User: The target is an anti-sigma factor antagonist from Streptomycetaceae.

Target sequence: MTVKVTSRSEGDTTVIALDGEINSTTSGGLQAQLLPFIRQGAEVLVDLTRVSYVSSAGLRTLLIVHRRAQQVDARITLVGLSEEVTFVMSATGFLDFFRIGEDVDSELERAAR

Starting minibinder: MKVSKKKKKIIEKAVKEYKELRENGEEPYEEGSPQHKLYKYFEENDDEDAFDYLYEKYLEAFE

Predicted complex (target, then binder):
């Protein structure tokens, strides 16, 4: 299983779309691809719309990326969480540590105001 | 899974306290809470076995 990572710039915001599963096989590569985007003052949207599953290792990767954002005053917003992914994050108590939005378009409209 | 008895007790207690707070409508992520302390621990430590244990226990508690 692989996870496909694509990114694009929308004004001052970087949109990173993920496609696939975030599991022990994919999480290390995902970490390496995400961390360079988390720069001082960056605004990043991570689009999970096409993410079907997040394992224990995947969740730990998201926490590591979140820690980097805290350290460099970057903002990461997770959008497009499925019911299953939302359940896992809520049940493990980590959902409340992340900034959550509905989707990319809604968050881009907020940023443009 | 290779998790010490001490770590298992800490994790199990944190899961229980988190569930109780949620049932009472309280927010369990305040600084100093068991949940927040575990979050900080896993930010600082690459303890995969303990994280897997926490993950499993939380999911079991909220099935």
């Amino acid at each position: 299983m692989t996870v496909k990572v694509t990114s694009r710039s929308e004004g001052d915001t970087t949109v990173i779309a993920l496609d696939g599963e975030i599991n022990s096989t994919t999480s290390g590569g995902l970490q390496a691809q995400l961390l360079p985007f988390i720069r001082q003052g960056a605004e990043v949207l991570v689009d999970l719309t096409r993410v079907s599953y997040v394992s224990s290792a995947g969740l730990r990767t998201l926490l590591i990326v979140h820690r980097r954002a805290q350290q460099v005053d970057a903002r990461i917003t997770l959008v497009g969480l499925s019911e299953e992914v939302t359940f896992v994050m809520s049940a493990t108590g980590f959902l409340d540590f992340f900034r959550i939005g509905e989707d990319v378009d809604s968050e881009l409209e907020r940023a443009a105001r | 899974m290779k998790v010490s008895k001490k770590k298992k007790k800490i994790i199990e207690k944190a899961v229980k306290e988190y569930k109780e707070l949620r049932e009472n409508g309280e927010e369990p992520y305040e600084e100093g809470s068991p949940q927040h302390k575990l979050y900080k621990y896993f930010e600082e430590n690459d303890d995969e076995d303990a994280f897997d244990y926490l993950y499993e226990k939380y999911l079991e508690a909220f099935e």

Expert: Every structure and binding outcome here is a prediction from a modeled interface, not a measurement.

User: The first variant makes binder edits F42Y and Y58L. F42 has no steady target contact, and Y58 rests against target T92. Tell me what the pair does to affinity.

Expert: It raises predicted affinity greatly, and this variant becomes the parent. L58 still meets T92, while Y42 has no steady partner. Binder H36 gains a hydrogen bond to the backbone of target G93. Neither edit can be credited alone.

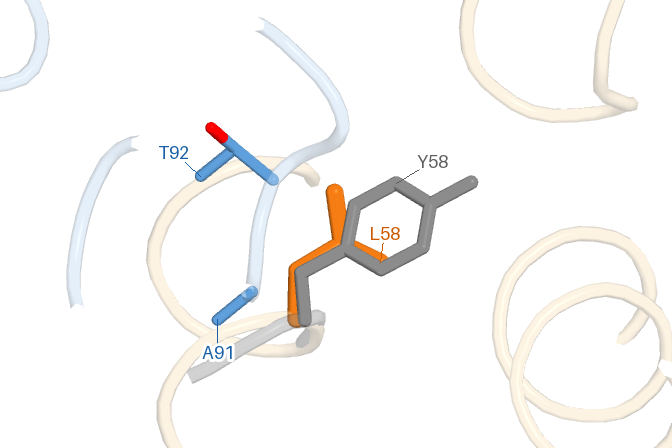
Y58L beside target A91 and T92, with the old side chain gray, the new one orange and target residues blue. The close-ups each come from a single predicted structure, whose polar contacts are dashed; only those that persist from model to model count as bonds in the text.

User: What is the expected affinity change for K37I with E63Q? Binder K37, in helix 2, has no lasting target contact, and the terminal E63 grazes target F87.

Expert: A large decrease, so the parent stays. Neither new residue engages the target. Binder Y55 loses its hydrogen bond to target Y53, and binder F62 leaves target F87, which may account for the drop.

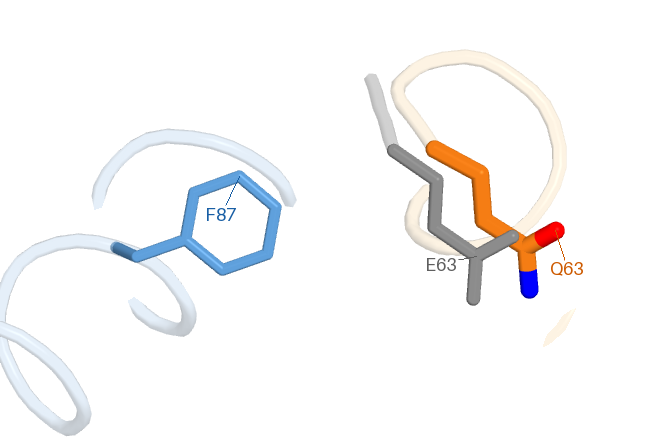
E63Q with target F87.

User: Binder Y29 lies in a loop, with no steady hold on the target. Does Y29S undermine what the parent already does well?

Expert: No, it is predicted to build on it, and S29 is carried forward. The serine makes no steady contact either. The backbone of binder E43 gains a hydrogen bond to target R60, so the benefit is probably indirect.

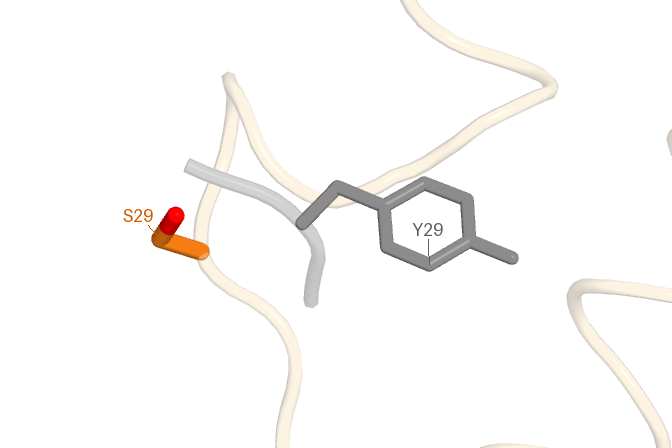
Y29S, with the old binder laid onto the new pose and no target residue near enough to draw.

User: Binder Y18, in helix 1, touches target G93, and binder F62, in helix 3, lies against target F87 and A91. Tell me what Y18M with F62N does to affinity.

Expert: It lowers modeled affinity sharply, and both edits are dropped. M18 loses touch with the target. N62 keeps A91 and hydrogen-bonds to its backbone, but gives up F87. A small amide may be a poor substitute for an aromatic ring there, though either edit could be responsible.

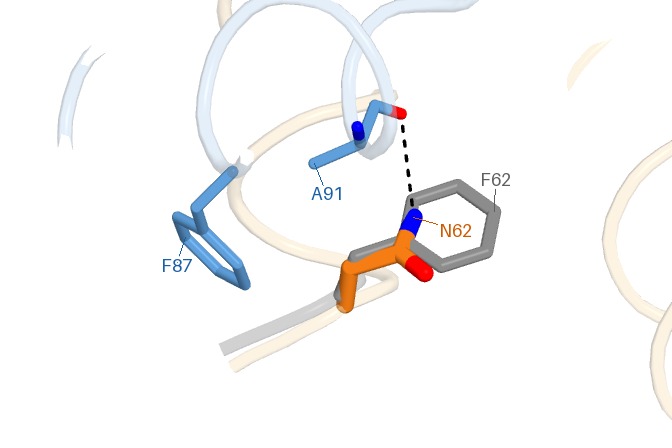
F62N with target F87 and A91.

User: What affinity change is expected for K37I with N45E? Both binder positions are in helix 2, without stable target contacts.

Expert: An increase, making this the parent. I37 and E45 also lack steady contacts, but the pose shifts. Binder Q35 now forms a backbone-to-backbone hydrogen bond with target T92 and touches G93 and F94. The gain may come from this reseating.

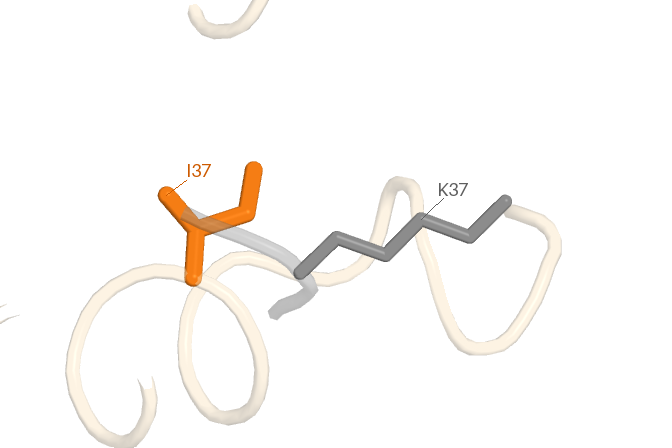
K37I, with the old binder overlaid on the new pose and no target residue within drawing range.

User: Binder F51, in helix 3, nestles among target S56, L59, R60 and L63, while binder E63 brushes target F87. Does F51H with E63F undermine the parent?

Expert: Yes, severely in the prediction, so neither is kept. No reliable pose emerges from which to read contacts. The smaller, more polar histidine plausibly suits the target's two leucines poorly, but E63F may contribute.

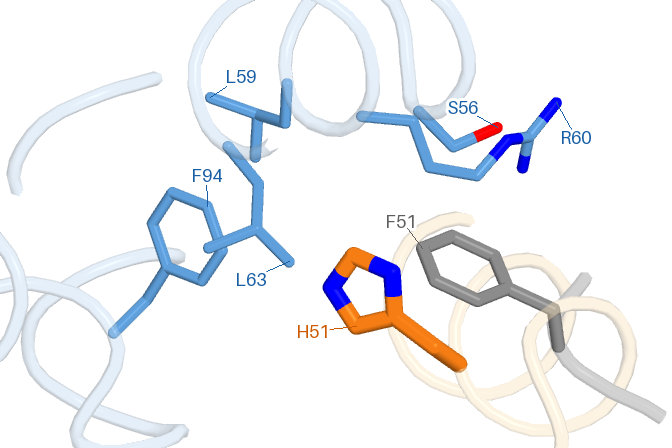
F51H with target S56, L59, R60, L63 and F94.

User: Tell me what Q35F with I37K does to affinity. In binder helix 2, Q35 bonds to the backbone of target T92 and touches G93, F94 and F97, while binder I37 has no steady partner.

Expert: It lowers computed affinity greatly, and the parent stands. F35 meets target T92, F94 and F97 without the backbone bond, and binder L38 loses target T92 and F94. Helix 2 seems less well seated, though this pair cannot show which edit is the cause.

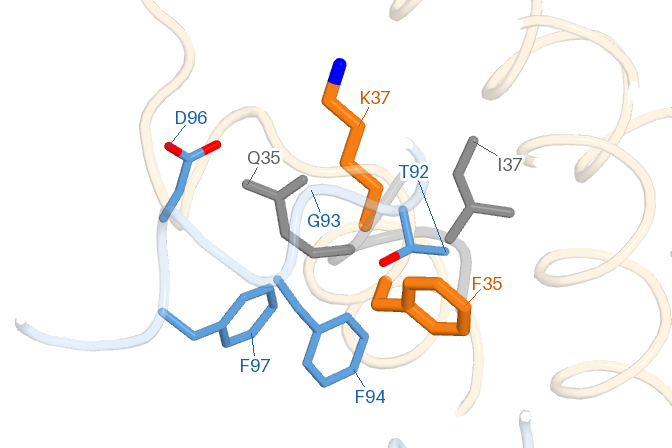
Q35F and I37K with target T92, G93, F94, D96 and F97.

User: What is the expected affinity change for Y18L with Y55F? Binder Y18 skims target S90 and A91. Binder Y55, in helix 3, hydrogen-bonds to target Y53 and the V54 backbone, and contacts S55, S56, L59, V88 and T92.

Expert: None to speak of, so the parent stays. L18 has no steady contact, and binder R22 loses its bonds to target S90. F55 lacks both of the tyrosine's hydrogen bonds but retains all its packing, suggesting that the ring matters more than the hydroxyl.

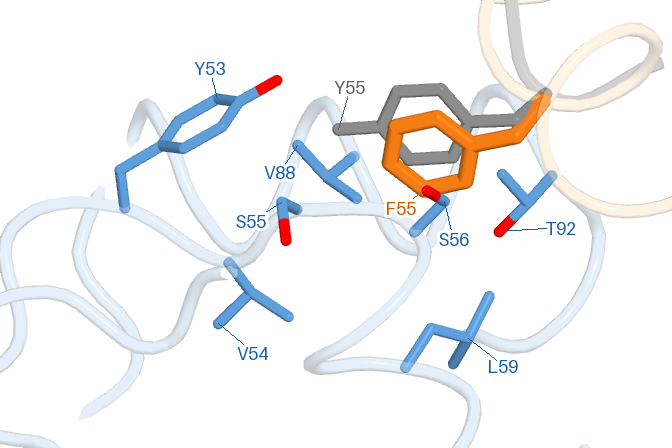
Y55F with target Y53, V54, S55, S56, L59, V88 and T92.

User: Does P34R with F51D undermine the parent? Binder P34, in helix 2, lightly touches target A91 and T92, and binder F51 covers target S56, L59, R60 and L63.

Expert: Yes, predicted binding is far weaker, and the pair is discarded. In a shifted pose, R34 forms a salt bridge with target D96 and touches F97, while D51 pairs only with target R60. The new charge pairs apparently cannot repay the lost nonpolar packing.

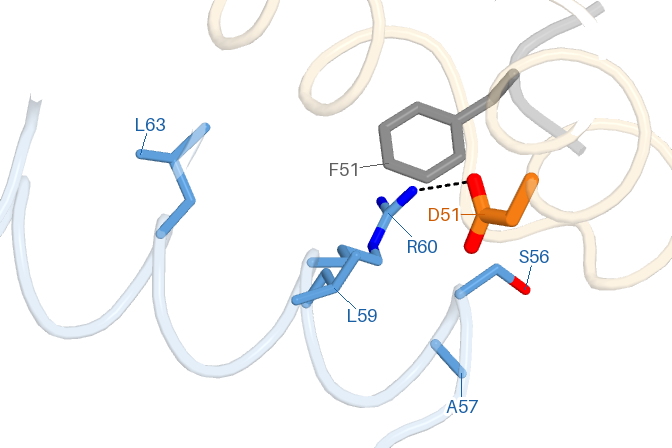
F51D with target S56, A57, L59, R60 and L63.

User: Tell me what Y55K alone does to affinity. It replaces the binder ring that bonds to target Y53 and V54 and lies against S55, S56, L59, V88 and T92.

Expert: It lowers predicted affinity steeply, so Y55 stays. The model finds no dependable pose. Lysine probably fails to fill the ring's space and brings a charge close to the nonpolar target residues L59 and V88.

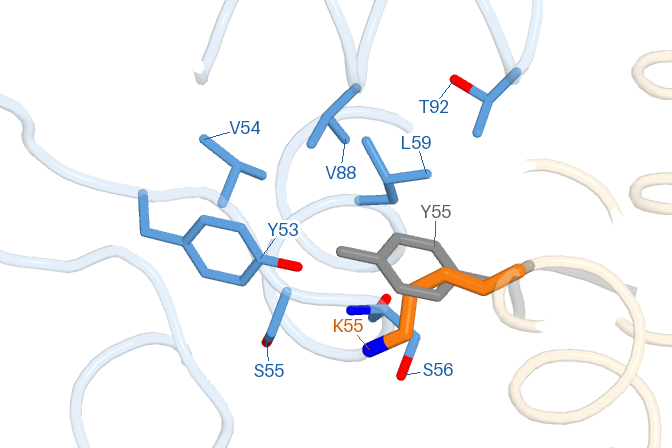
Y55K laid onto the parent's pose, with target Y53, V54, S55, S56, L59, V88 and T92.

User: What affinity change is expected for E44W with E63Q? Binder E44, in helix 2, has no regular target contact, and E63 just reaches target F87.

Expert: A large decrease, and neither edit is retained. The pose is uncertain, and the sparse original contacts do not explain the loss. Both edits remove a negative charge, but their effects cannot be separated.

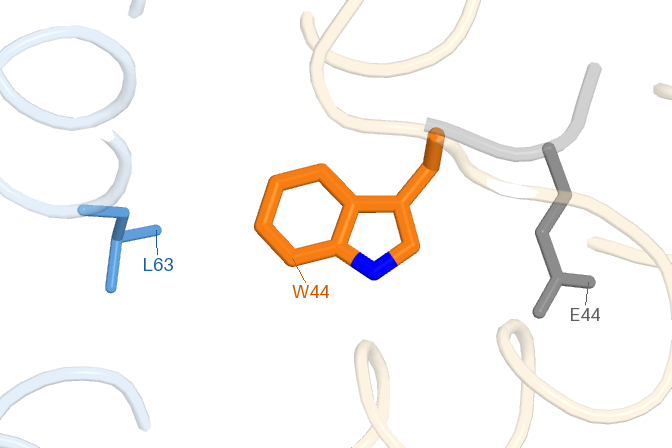
E44W with target L63.

User: Binder Y42, in helix 2, now lies against target R60, L63 and I64, and binder F51 against target S56, L59, R60 and L63. Does Y42I with F51Q undermine that fit?

Expert: Yes, modeled binding falls a long way, and the parent is unchanged. No trustworthy pose results. Removing both rings likely strips much of the cover from target L63 and the long side chain of R60.

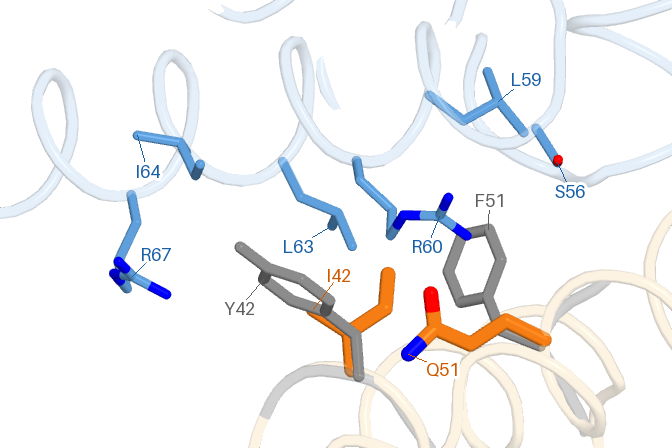
F51Q and Y42I laid onto the parent's pose, with target S56, L59, R60, L63, I64 and R67.

User: F51I with Y55F changes two neighboring rings on binder helix 3, whose contacts both include target S56 and L59. Tell me what that does to affinity.

Expert: It lowers computed affinity greatly, so the pair is left behind. The pose shifts, and I51 reaches only target S56, while F55 keeps its packing and adds target F94. Since Y55F is tolerated alongside Y18L, F51I is the likelier cause. Being nonpolar seems insufficient at position 51 without the ring's reach.

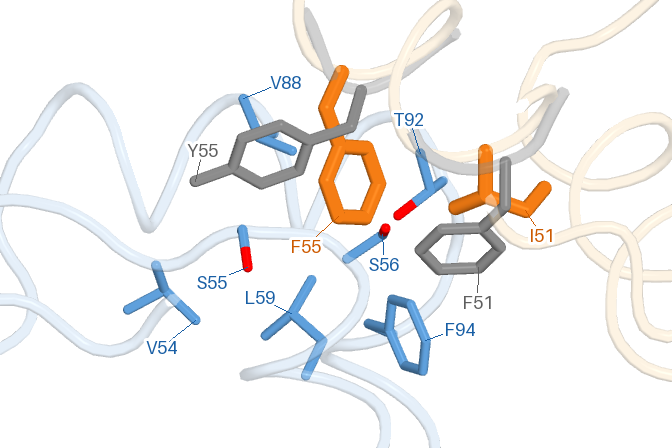
Y55F and F51I, with the old binder laid onto the new pose, beside target V54, S55, S56, L59, V88, T92 and F94.

User: Binder R22, in helix 1, hydrogen-bonds to both the side chain and the backbone of target S90. What is the expected affinity change for R22H?

Expert: A large decrease, so R22 stays. H22 makes no steady contact, probably because it is too short. Yet the Y18L and Y55F variant loses the same bonds without a predicted penalty, so they may not be the whole explanation.

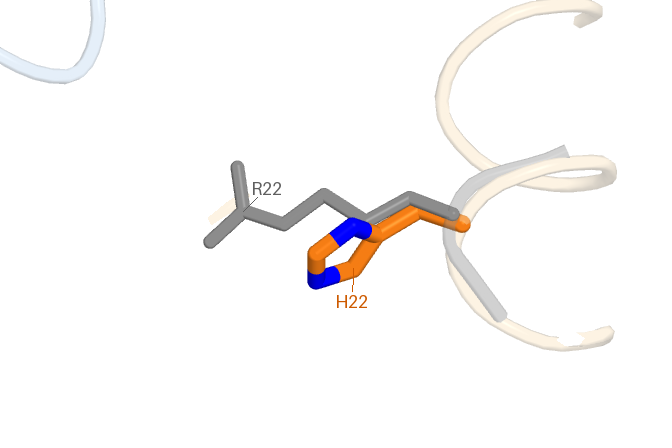
R22H, with the old binder placed on the new pose and no target residue close enough to show.

User: Does Q35F alone undermine the parent? Binder Q35 has its backbone bond to target T92 and its contacts with G93, F94 and F97.

Expert: No, it improves predicted binding, and this variant becomes the parent. F35 keeps the backbone bond and sits against target L63, F94 and F97, a nonpolar patch that likely favors a ring over an amide. Binder H36 also gains target F97. The earlier Q35F variant differs only by I37K, so isoleucine at 37 matters in this setting despite having no steady target contact.

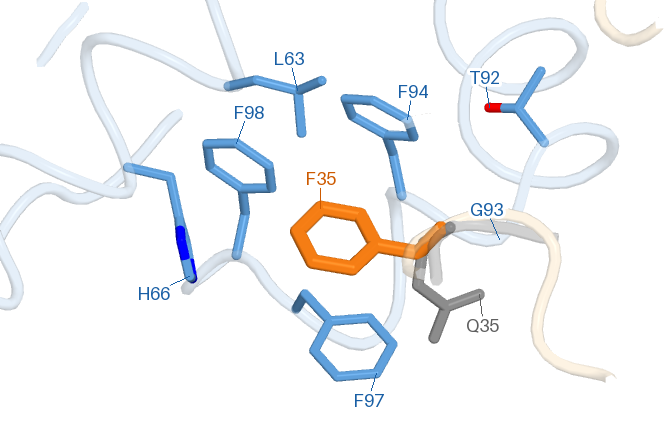
Q35F with target L63, H66, T92, G93, F94, F97 and F98.

User: Tell me what Y42E with D52H does to affinity. Binder Y42 covers target R60, L63 and I64. Binder D52, in helix 3, has a hydrogen bond to target S56 and a salt bridge with R60.

Expert: It lowers modeled affinity sharply, and neither is kept. E42 forms a salt bridge with target R60 but abandons L63 and I64. H52 holds S56 but loses R60. Moving the salt bridge seems not to compensate for the missing ring, and binder F35 also loses its backbone bond.

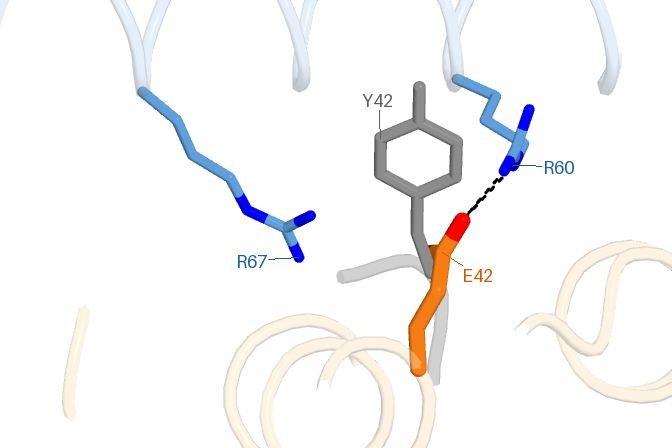
Y42E, with the old binder laid onto the new pose, beside target R60 and R67.

User: What is the expected affinity change for Y42F? It removes only the hydroxyl from the binder ring lying on target R60, L63 and I64.

Expert: A large decrease, so Y42 remains. F42 touches the same three residues, and the local contacts do not explain the result. Elsewhere, binder R22 loses one bond to target S90 and binder H36 leaves target F97, so the effect may be indirect.

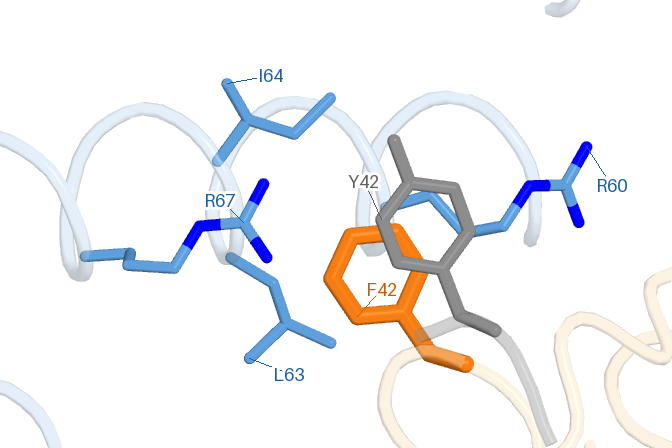
Y42F with target R60, L63, I64 and R67.

User: The binder's own L59, in helix 3, rests on target F87 and V88. Does L59P undermine the parent?

Expert: Yes, predicted binding is much weaker, and the leucine stays. The model settles on no reliable pose. Proline lacks the backbone hydrogen that a helix needs, so it probably distorts helix 3 as well as removing the leucine's packing.

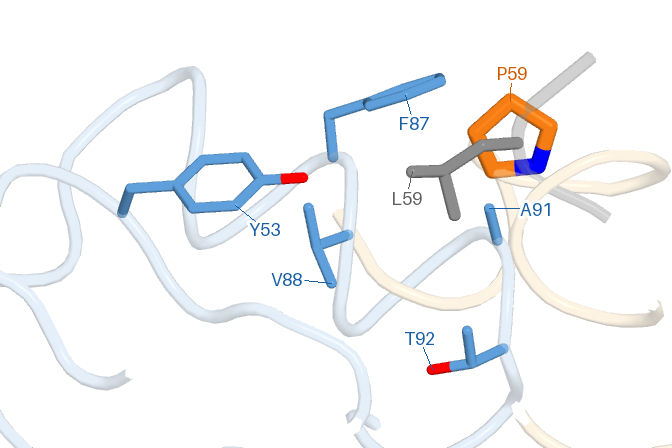
L59P laid onto the parent's pose, with target Y53, F87, V88, A91 and T92.

User: Binder L38, in helix 2, contacts target T92 and F94. Tell me what L38M does to affinity.

Expert: It leaves predicted affinity about the same, so the parent keeps L38. M38 retains target T92 and trades F94 for target L59, apparently an even exchange of nonpolar contacts.

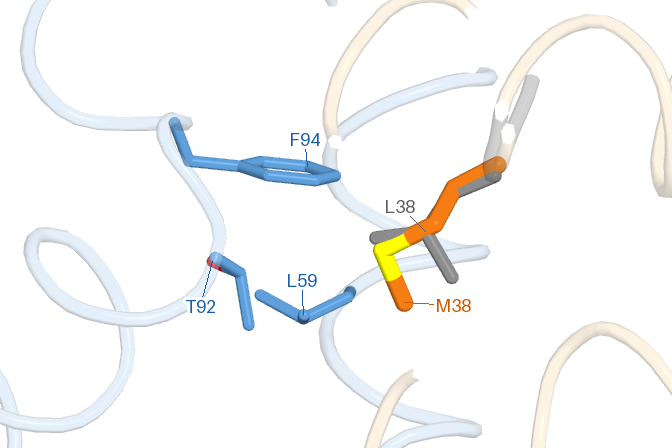
L38M with target L59, T92 and F94.

User: Which design comes out best, and what does this target want from a binder?

Expert: The best carries Y29S, Q35F, K37I, F42Y, N45E and Y58L. It is predicted to bind far better than the start, with a confidently modeled interface.

Its sequence: MKVSKKKKKIIEKAVKEYKELRENGEEPSEEGSPFHILYKYYEEEDDEDAFDYLYEKLLEAFE

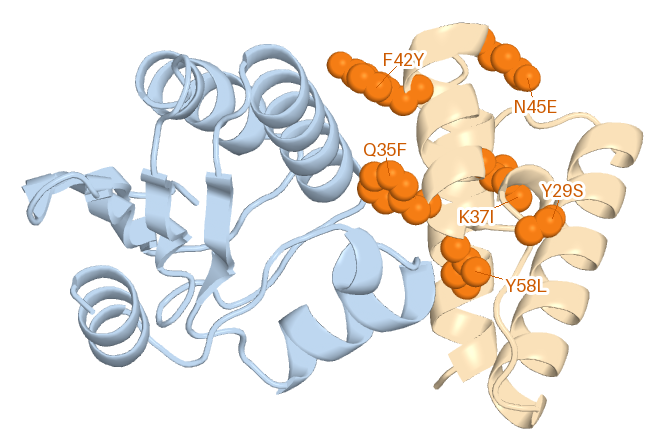
The whole final complex, with the target pale blue, the binder pale orange and side chains that differ from the start as orange spheres.

The predictions favor aromatic side chains on binder helices 2 and 3, covering the target's nonpolar surface around L59, L63, I64, V88, F94 and F97. That means phenylalanine at 35 and 51, tyrosine specifically at 42, and a ring at 55, where the hydroxyl appears dispensable. Leucine or methionine serves at 38, while binder L59 and F62 cover target F87.

Around this core, the favored design keeps polar partners: binder R22 for target S90, binder E48 and D52 for target R60, and binder E43 for target R67. Binder S29 and I37 help without steady target contacts.

The predictions disfavor lysine at 55, histidine at 22, phenylalanine at 42 and proline at 59. They also argue against smaller or polar residues at 51, trading rings for salt bridges, and replacing E63, though that evidence comes only from paired edits.